# Side-chain swaps in a nanobody designed against phenylphosphate carboxylase subunit delta

The target is phenylphosphate carboxylase subunit delta from Gemmatimonadota, possibly a single domain of it.

Target sequence: MSSISAESARKVRVVLLDVDGVMTDGGLYYSASDRGEAEGRRFHVHDGLAVHMLRRAGVEVAVVSGKISAPVRKRAESLGIVEIHQVSAFGKLEAVDGILRRLGATWDEAAFLADDLADLPVLREVGLPAAVANAVPEVREAAGWLGEVPGGAGAVREFAEALLKGRGEWASLVEGYVAECVEHWRSKQGE

Starting nanobody, numbered sequentially along the chain: QVQLQESGGGLVQSGGSLRLSCAASRNISRFYAIGWYRQAPGNQRELVASITDFGITIYVDSVKGRFTISRDIAENTVYLQMNSLNPEDTAVYYCKGSQARFGKESDYWGKGTQVTVSS

A model of the two together, with the target as the first chain:
């Protein structure tokens, strides 16, 4: 399991996520009927909790995807993600620059988790370029962090955990989550 | 610049029910916690029920089993279902949302809605 140095982890204020091949396995699910086509995506639940953990740590999370997709927007919104950008590959630099300006963050304070060539322009500019296990060779070579978990199988969780461990914050975030679960259980017990 | 607007308060007989709504001007999933507080005359404002970004709900002892907090992310609304009301529940009920960006916390309050429970 790859680690992230404390120095690198402390710089990261924004985590940018590609979707297909990162939050998903890269597969598209089509169904067709007399009423038209529908498409789907499968998201891993471990990644959902990881996004909440990042946000609890004060790290902003943004989605920068190469394809317009209602399931992607719905997933991101359910996780409280404000910056959802579904743009072409050549539009990703502009989208990321816009995100960073709105947040008052620098490129050196950004991490980008990617799997494919479309993300290379952004990966070469961010302070922490990251690759999932299924990333193509060029992306793996550009990365400063390499994951062992494929997209759609918990890759976002793996990265978030490594980042938060590098910041020294993972253990306390886990204890905080457990404490909330215990408080929920106690708050339902009558007395 | 988040705005919270409560509704659903009113006068109800003891044993009755009310449902309060808190409509947010922005995506409620952005809050780390959003919930209901109440203030009776002469008292401090106190927590009633809360729901966190994990979806975990917490209730104070005096309302357990009678009140249910829930949220509808698509409608940007948090609800408080209040059952088996008694006169001790009479108060102004406030919605509060807590948000943090880059570790800086901000609290947002609604204007409140009056709940009056007659004996």
């Amino acid at each position: 399991m790859s680690s992230i140095s404390a120095e690198s982890a402390r710089k990261v204020r924004v985590v940018l996520l590609d979707v297909d091949g990162v939050m998903t396995d890269g597969g598209l699910y089509y169904s067709a009927s007399d009423r038209g086509e529908a498409e789907g995506r499968r998201f891993h639940v471990h990644d959902g909790l990881a996004v909440h953990m990042l946000r609890r740590a004060g790290v902003e999370v943004a989605v920068v995807s190469g394809k317009i997709s209602a399931p992607v927007r719905k997933r991101a919104e359910s996780l409280g993600i404000v910056e959802i950008h579904q743009v072409s590959a050549f539009g990703k630099l502009e989208a990321v620059d816009g995100i960073l300006r709105r947040l008052g963050a620098t490129w050196d304070e950004a991490a980008f988790l990617a799997d494919d060539l479309a993300d290379l322009p952004v990966l070469r500019e961010v302070g922490l370029p990251a690759a999932v296990a299924n990333a193509v060779p060029e992306v793996r070579e550009a990365a400063g962090w390499l994951g062992e978990v494929p997209g759609g199988a918990g890759a976002v969780r793996e990265f978030a955990e490594a980042l938060l461990k590098g910041r020294g914050e993972w253990a306390s975030l886990v204890e905080g989550y457990v404490a909330e679960c215990v408080e929920h259980w106690r708050s339902k017990q009558g007395e | 610049q988040v705005q919270l607007q409560e509704s659903g308060g009113g006068l109800v007989q003891s044993g009755g029910s009310l449902r309060l709504s808190c409509a947010a001007s922005r995506n409620i999933s952005r809050f780390y916690a959003i919930g209901w507080y109440r203030q009776a005359p002469g008292n401090q404002r106190e927590l009633v029920a809360s729901i966190t970004d994990f979806g975990i709900t917490i209730y104070v002892d005096s309302v357990k089993g009678r009140f249910t907090i829930s949220r509808d992310i698509a409608e940007n609304t948090v609800y408080l279902q209040m059952n088996s009301l008694n006169p001790e529940d009479t108060a102004v009920y406030y919605c509060k949302g807590s948000q943090a960006r880059f570790g800086k916390e901000s609290d947002y309050w609604g204007k409140g809605t009056q709940v009056t429970v007659s004996s």

All structures and binding effects described here are predicted by computation, and none has been measured in the laboratory.

## CDR2 and the target's C-terminal helix

Trial 1 pairs Y32F with T57I. In the starting binder, which serves as the current lead, Tyr32 rests against target Arg56, and Thr57 hydrogen-bonds to target His184 through both backbone and side chain. Swapping in the pair is predicted to leave the nanobody a weaker binder. No reliable bound structure emerges. Each swap removes a hydroxyl, and the one on Thr57 may matter more because it has a bonding partner.

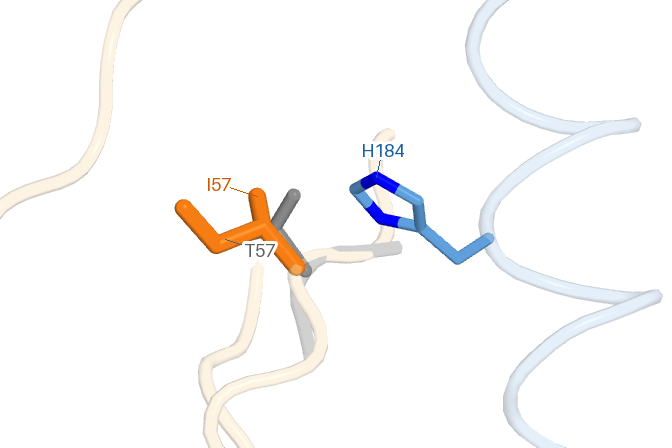
T57I beside target His184, with the old side chain in gray, the new one in orange and target residues in blue. These views use one predicted model apiece and draw its polar contacts as dashes; only those that persist from model to model count as bonds in the text.

Trial 2 combines T57P and Y59W. Binder Thr57 bonds to target His184, and the backbone of binder Tyr59 to target Ser187. The predicted effect on binding, judged against the current lead, is a reduction. The variant's position on the target is uncertain. Proline has neither a hydroxyl nor a backbone NH, so it could disrupt these bonds, although the bulkier tryptophan may also contribute.

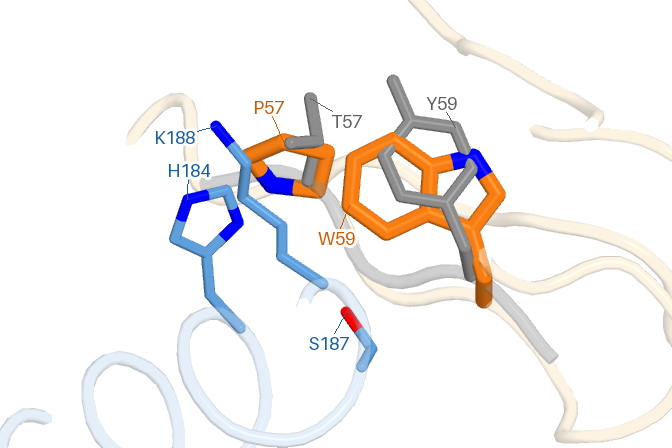
T57P and Y59W with target His184, Ser187 and Lys188.

Trial 3 makes F54A and F102P. Binder Phe54 sits among target Leu49, His52, Met53, Arg56, Tyr177 and Glu180, while Phe102 in CDR3 lies against target Arg13, Glu60 and Leu103. The predicted takeaway is that binding deteriorates sharply. The model cannot place this variant with confidence. Removing both rings probably leaves much of the nonpolar contact surface uncovered.

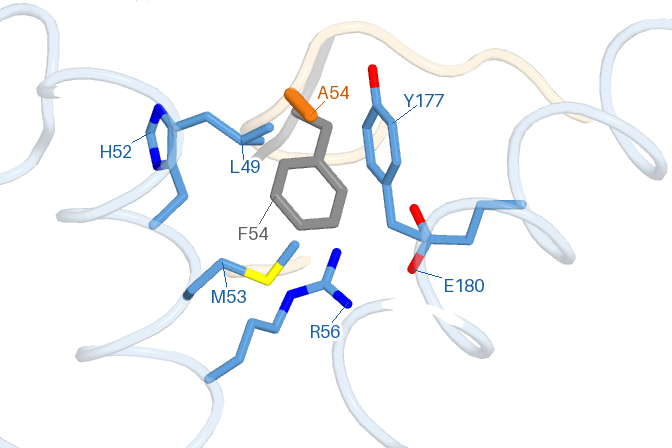
F54A, overlaid on the earlier design's pose, among target Leu49, His52, Met53, Arg56, Tyr177 and Glu180.

Trial 4 introduces I58Y and Y59M at neighboring binder positions that contact target Glu183 and Ser187, respectively. These swaps are expected to leave the nanobody a much weaker binder. Without a dependable complex, the cause is unclear. Tyrosine may be too large at position 58, or the loss of the ring at 59 may shift the backbone that bonds to the target.

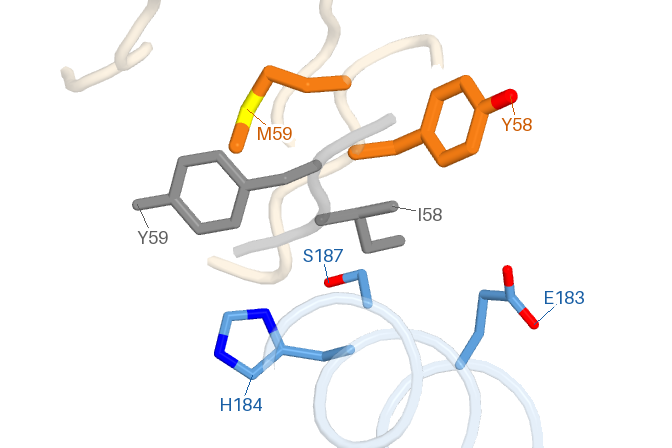
I58Y and Y59M near target Glu183, His184 and Ser187.

Trial 5 brings together F54L, I56V and Y59T. Binder Phe54 occupies the pocket around target Leu49 and Tyr177, Ile56 lies along target Tyr177, Glu180, Cys181 and His184, and Tyr59 bonds to target Ser187. Relative to the current lead, the computed effect on binding is a large reduction. No convincing binding mode is found. Every swap shrinks a side chain, suggesting that CDR2 no longer fills the space against the helix.

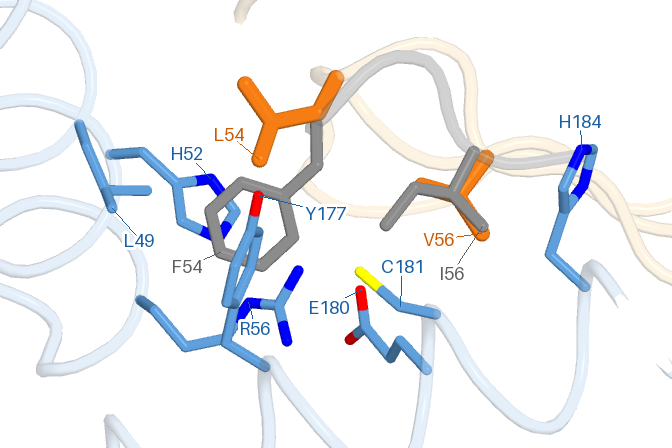
F54L and I56V with target Leu49, His52, Arg56, Tyr177, Glu180, Cys181 and His184.

## CDR1 and CDR3 alongside CDR2

Trial 6 tests N27H and I56K. Binder Asn27 hydrogen-bonds to the backbone of target Glu77, and Ile56 covers the helix surface around target Cys181. The modelled result is that binding deteriorates greatly. The bound arrangement is unresolved. Although target Glu180 is nearby, lysine may pay a heavy price for bringing a charge into a close-packed site, and the share due to histidine is unknown.

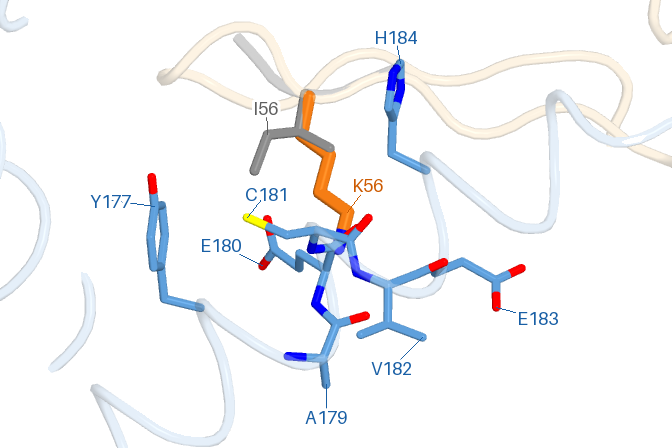
I56K, overlaid on the earlier design's pose, beside target Tyr177, Glu180, Cys181 and His184.

Trial 7 applies S29P and F102K. The backbone of binder Ser29 bonds to target Arg55, and Phe102 contacts target Arg13, Glu60 and Leu103. With both swaps, the nanobody is predicted to be a far weaker binder. Its placement is unreliable. Proline could distort CDR1, while lysine would replace a flat nonpolar surface with a positive charge near the target's Arg13.

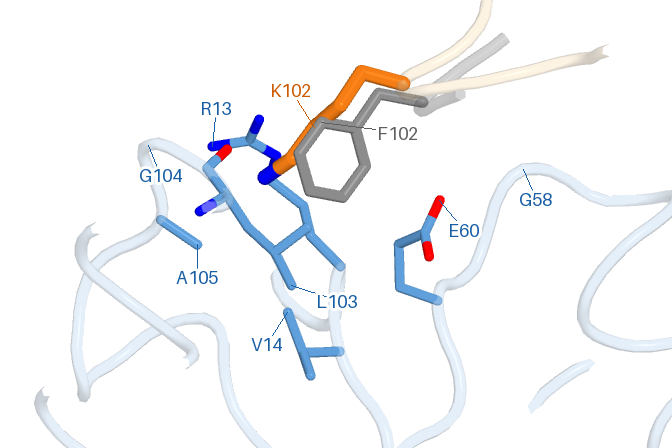
F102K, overlaid on the earlier design's pose, near target Arg13, Val14, Glu60 and Leu103.

Trial 8 combines F54H, I58Y and G103I. Binder Phe54 fills its pocket, Ile58 meets target Glu183, and Gly103 only grazes target Gly58. The expected effect on binding, compared with the current lead, is a steep reduction. The contacts cannot be read with confidence. Histidine keeps a ring at position 54, but a smaller, more polar one that may suit target Leu49 and Met53 poorly. The added bulk at the other positions could also interfere.

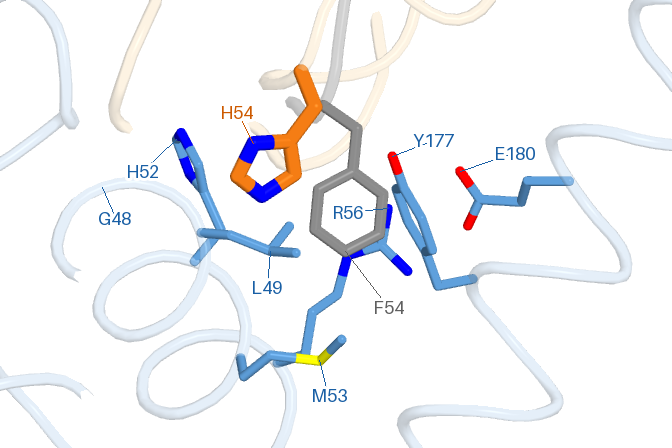
F54H, overlaid on the earlier design's pose, among target Leu49, His52, Met53, Arg56, Tyr177 and Glu180.

Trial 9 pairs S29L with I56L. Binder Ser29 makes its backbone bond to target Arg55, and Ile56 lies between target Tyr177 and His184. The takeaway from the prediction is that binding deteriorates. No trustworthy complex is obtained. Leucine preserves size and hydrophobicity at position 56, so replacing the small, polar Ser29 is the likelier problem.

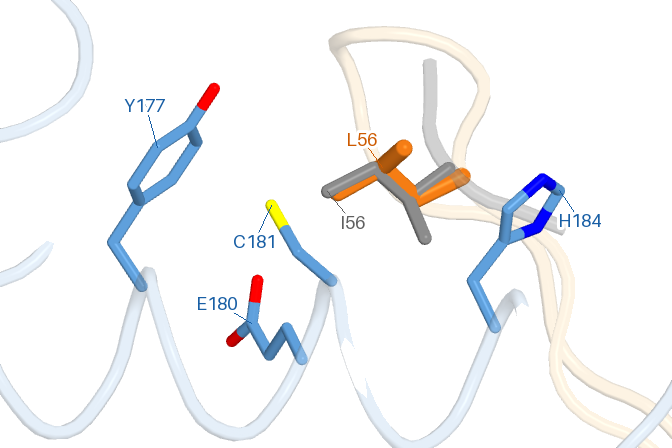
I56L beside target Tyr177, Glu180, Cys181 and His184.

Trial 10 makes N27M and R101K. Binder Asn27 bonds to the backbone of target Glu77, and Arg101 forms a salt bridge with target Glu60. Swapping in the pair is predicted to leave the nanobody a stronger binder, and this variant becomes the current lead.

Met27 now lies across target Glu77, Gly80 and Val82, and Lys101 leans on target Leu103. Binder Ser29 gains hydrogen bonds to the backbones of target Glu77 and Gly80, while binder Arg30 takes over the salt bridge to Glu60. Methionine may seat CDR1 more closely, and lysine may free Glu60 for its new partner, but the two effects cannot be separated.

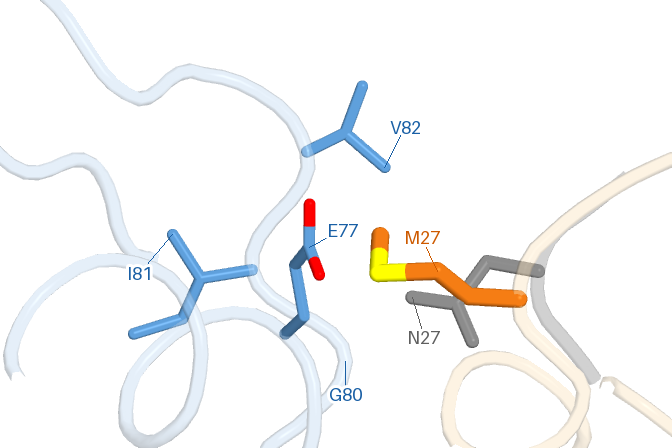
N27M with target Glu77, Gly80, Ile81 and Val82.

## The region around target Arg55 and Arg56

Trial 11 introduces D53E and I58T. In the current lead, binder Asp53 forms salt bridges with target Arg55 and Arg56, and Ile58 rests on target Glu183. Judged against that lead, the predicted effect on binding is a large reduction. The model settles on no credible complex. Glutamate keeps the charge but may reach too far for these arginines, and threonine offers less nonpolar surface than isoleucine.

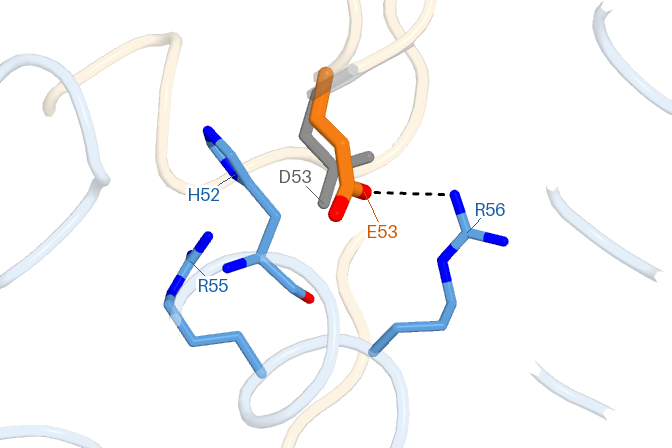
D53E near target His52, Arg55 and Arg56.

Trial 12 tests F54P, T57I and Y59F. Binder Phe54 sits in the pocket beside target Arg56, Thr57 bonds to target His184, and Tyr59 contacts target Ser187 and Lys188. The computed takeaway is that binding deteriorates severely. The bound geometry is in doubt. Proline probably underfills the pocket and constrains the loop, while the other swaps each remove a hydroxyl.

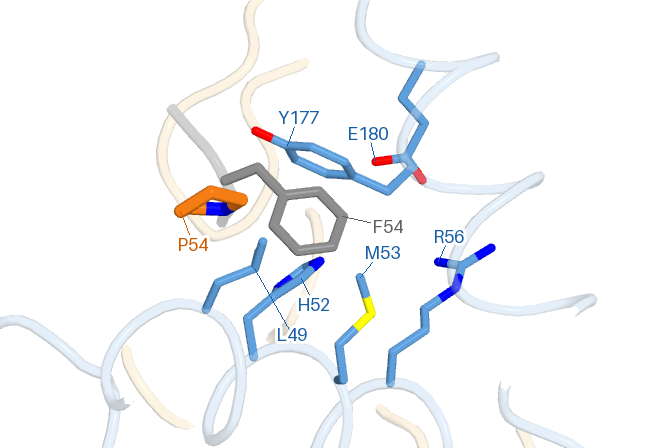
F54P among target Leu49, His52, Met53, Arg56, Tyr177 and Glu180.

Trial 13 combines Y32L and I56L. Binder Tyr32 now only brushes target Arg56, while Ile56 contacts target Tyr177, Glu180, Cys181 and His184. These swaps are expected to make the nanobody a stronger binder, and both pass into the current lead.

Leu32 makes only faint contact with target Arg55 and Arg56. Leu56 gives up target Tyr177 but keeps its other partners. Nearby, binder Thr57 gains a backbone bond to target Ser187 and Ile58 reaches target His184, although binder Ser29 and Arg30 lose their bonds to target Gly80 and Thr52 lies less closely against target Glu180. CDR2 may be settling further along the helix. The result also strengthens the suspicion that S29L caused the decline in trial 9, though the background differs.

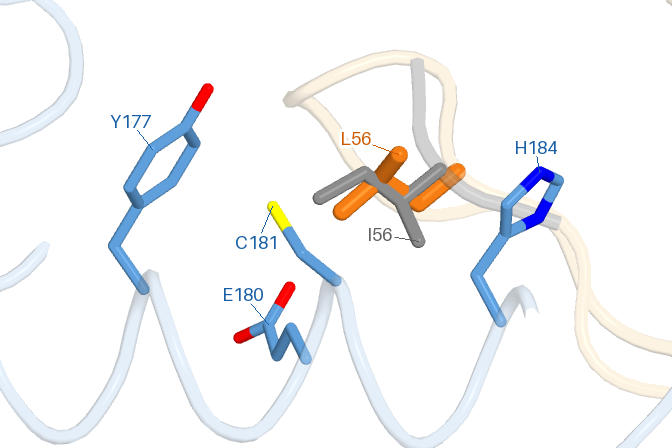
I56L with target Tyr177, Glu180, Cys181 and His184.

Trial 14 applies F31L and F54V. Binder Phe31 is in marginal contact with target Arg55, and Phe54 meets target Leu49, His52, Arg56, Tyr177 and Glu180. The modelled effect on binding, set against the current lead, is a large reduction.

Leu31 remains peripheral, but Val54 retains only target His52. Binder Thr52 loses its hydrogen bond to target Glu180, and Asp53 its salt bridge to target Arg56. Gains elsewhere, including a backbone bond from binder Phe102 to target Gly58, do not compensate. This suggests that a large ring at position 54 both fills the pocket and positions its polar neighbors.

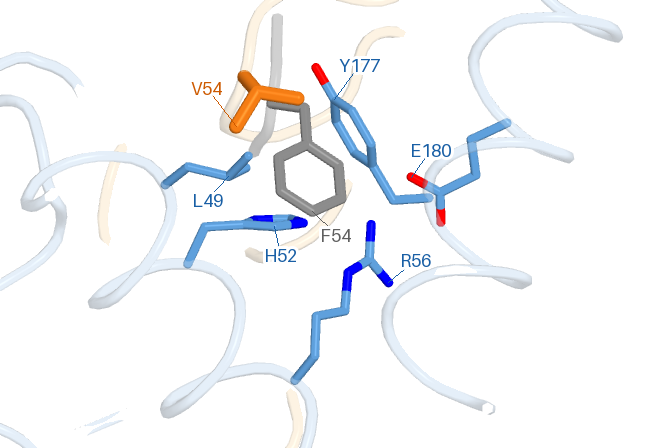
F54V among target Leu49, His52, Arg56, Tyr177 and Glu180.

## Contacts across the three loops

Trial 15 pairs M27H with F102W. Binder Met27 lies on target Glu77, Gly80 and Val82, and Phe102 on target Arg13, Val14, Glu60 and Leu103. The prediction here is that binding deteriorates sharply. No well-defined complex results. Histidine may fit less readily than a flexible methionine, or tryptophan may be too large for the site that holds phenylalanine.

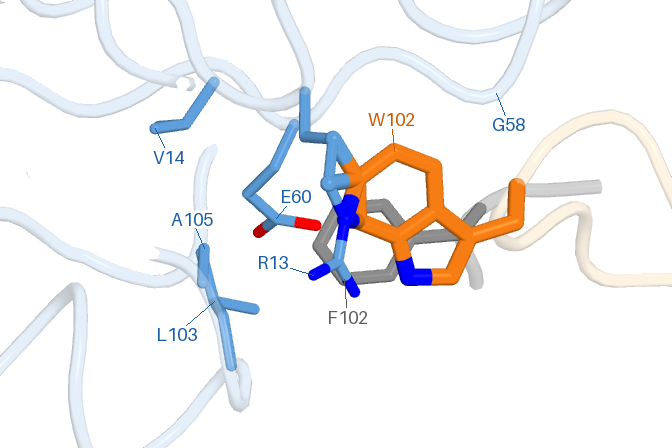
F102W near target Arg13, Val14, Glu60 and Leu103.

Trial 16 makes L32I, F54Y and Q99Y. Binder Leu32 skims target Arg55 and Arg56, Phe54 occupies the pocket, and Gln99 has no consistent partner. Swapping in all three is predicted to leave the nanobody a stronger binder, and the variant becomes the current lead.

Ile32 sits firmly against target Arg56, Tyr54 adds target Met53 to the pocket contacts, and Tyr99 just reaches target Val82. Binder Ser29 recovers its bond to target Gly80, and the Phe102 backbone bonds to target Glu60. Binder Met27 leaves target Val82. Target Arg55 loses its salt bridge with binder Asp53 and its bond to the Arg30 backbone, though Arg30 now lies against it. Closer packing around target Arg56 is a plausible source of the gain, but no swap is tested alone.

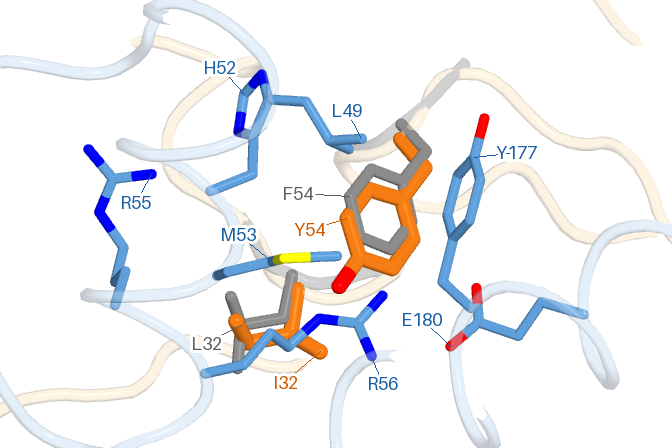
F54Y and L32I with target Leu49, His52, Met53, Arg55, Arg56, Tyr177 and Glu180.

Trial 17 introduces R30S, Y54F and T57L. Binder Arg30 bridges to target Glu60 and contacts target Gly80, Val82 and the like-charged Arg55. Tyr54 fills the pocket, and Thr57 bonds to target His184 and Ser187. Against the current lead, the expected effect on binding is a reduction.

Ser30 makes only a backbone bond to target Arg55, and Phe54 loses target Met53. Leu57 keeps the backbone bonds but replaces the side-chain bond to His184 with nonpolar contact. Binder Asp53 regains its bridge to target Arg55, while Ser29 loses its bond to target Gly80. Together, these losses appear to outweigh any relief from separating the two arginines.

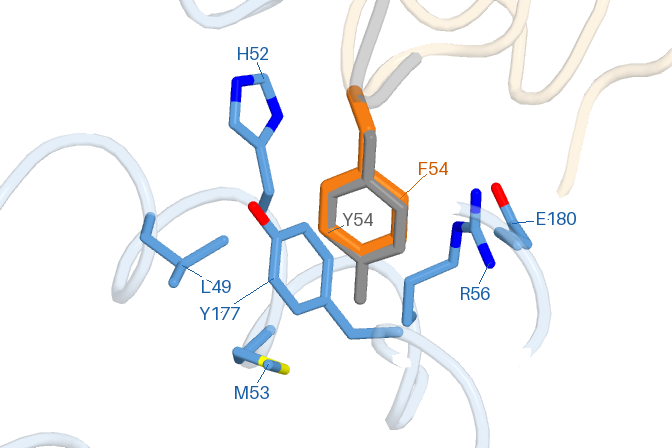
Y54F among target Leu49, His52, Met53, Arg56, Tyr177 and Glu180.

Trial 18 tests L56I and K101R, both returns to starting residues. Binder Leu56 contacts target Glu180, Cys181 and His184, and Lys101 rests on target Leu103. The predicted takeaway is that binding deteriorates greatly.

Ile56 reaches target Tyr177 but loses Cys181, and Arg101 restores its salt bridge with target Glu60. Binder Asp53 gains a bond to target His52, and Arg30 a backbone bond to target Arg55. However, binder Met27 loses target Gly80 and Ile81, and Ser29 no longer bonds to Gly80. A shift of CDR1 may be responsible, although the contacts do not fully explain so large a drop.

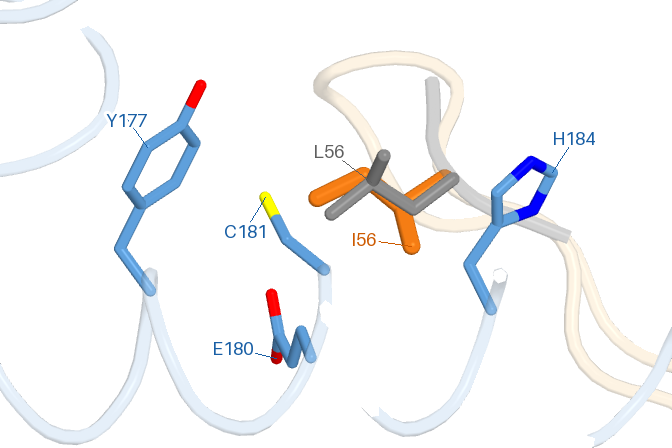
L56I beside target Tyr177, Glu180, Cys181 and His184.

## The interface as a whole

The best design is the lead from trial 16, carrying N27M, Y32I, F54Y, I56L, Q99Y and R101K. It is predicted to bind far better than the starting nanobody, and its interface is modelled with confidence.

Final sequence: QVQLQESGGGLVQSGGSLRLSCAASRMISRFIAIGWYRQAPGNQRELVASITDYGLTIYVDSVKGRFTISRDIAENTVYLQMNSLNPEDTAVYYCKGSYAKFGKESDYWGKGTQVTVSS

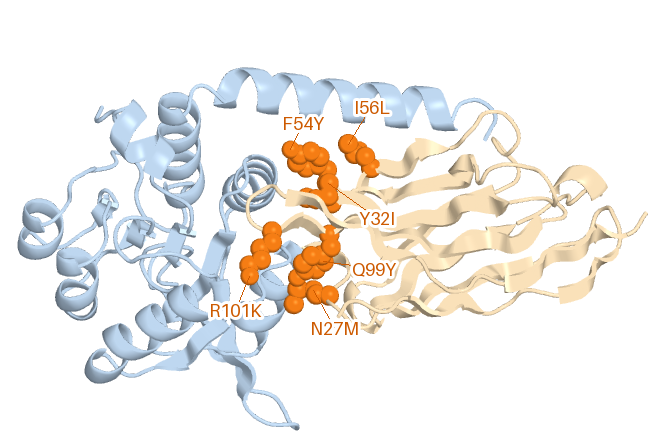
The final complex, with the target in pale blue, the binder in pale orange and side chains that differ from the start as orange spheres.

Because every trial changes several residues, preferences at single positions remain inferences. In CDR2, the predictions favor tyrosine or phenylalanine at position 54, in the target pocket formed by Leu49, His52, Met53, Arg56, Tyr177 and Glu180. Beside it, they favor binder Thr52 bonding to target Glu180 and the short, acidic Asp53 facing target Arg56. Along the target's C-terminal helix, the preferred binder residues are the aliphatic Leu56 and Ile58, with Thr57 and Tyr59 supplying hydrogen bonds and framework Lys64 reaching the backbone of target Arg186.

In CDR1, the predictions favor a flexible, nonpolar Met27 and a small, polar Ser29 near target Gly80, Arg30 paired with target Glu60, and an aliphatic residue at 32 beside target Arg56. In CDR3, they favor Lys101 and Phe102 against target Leu103.

They disfavor smaller side chains at binder position 54, lysine at 56, histidine at 27, and the replacements tried at 29, 53, 57 to 59 and 102. Overall, the predictions favor a filled aromatic pocket and closely seated loops, and an added salt bridge is no guarantee of improvement.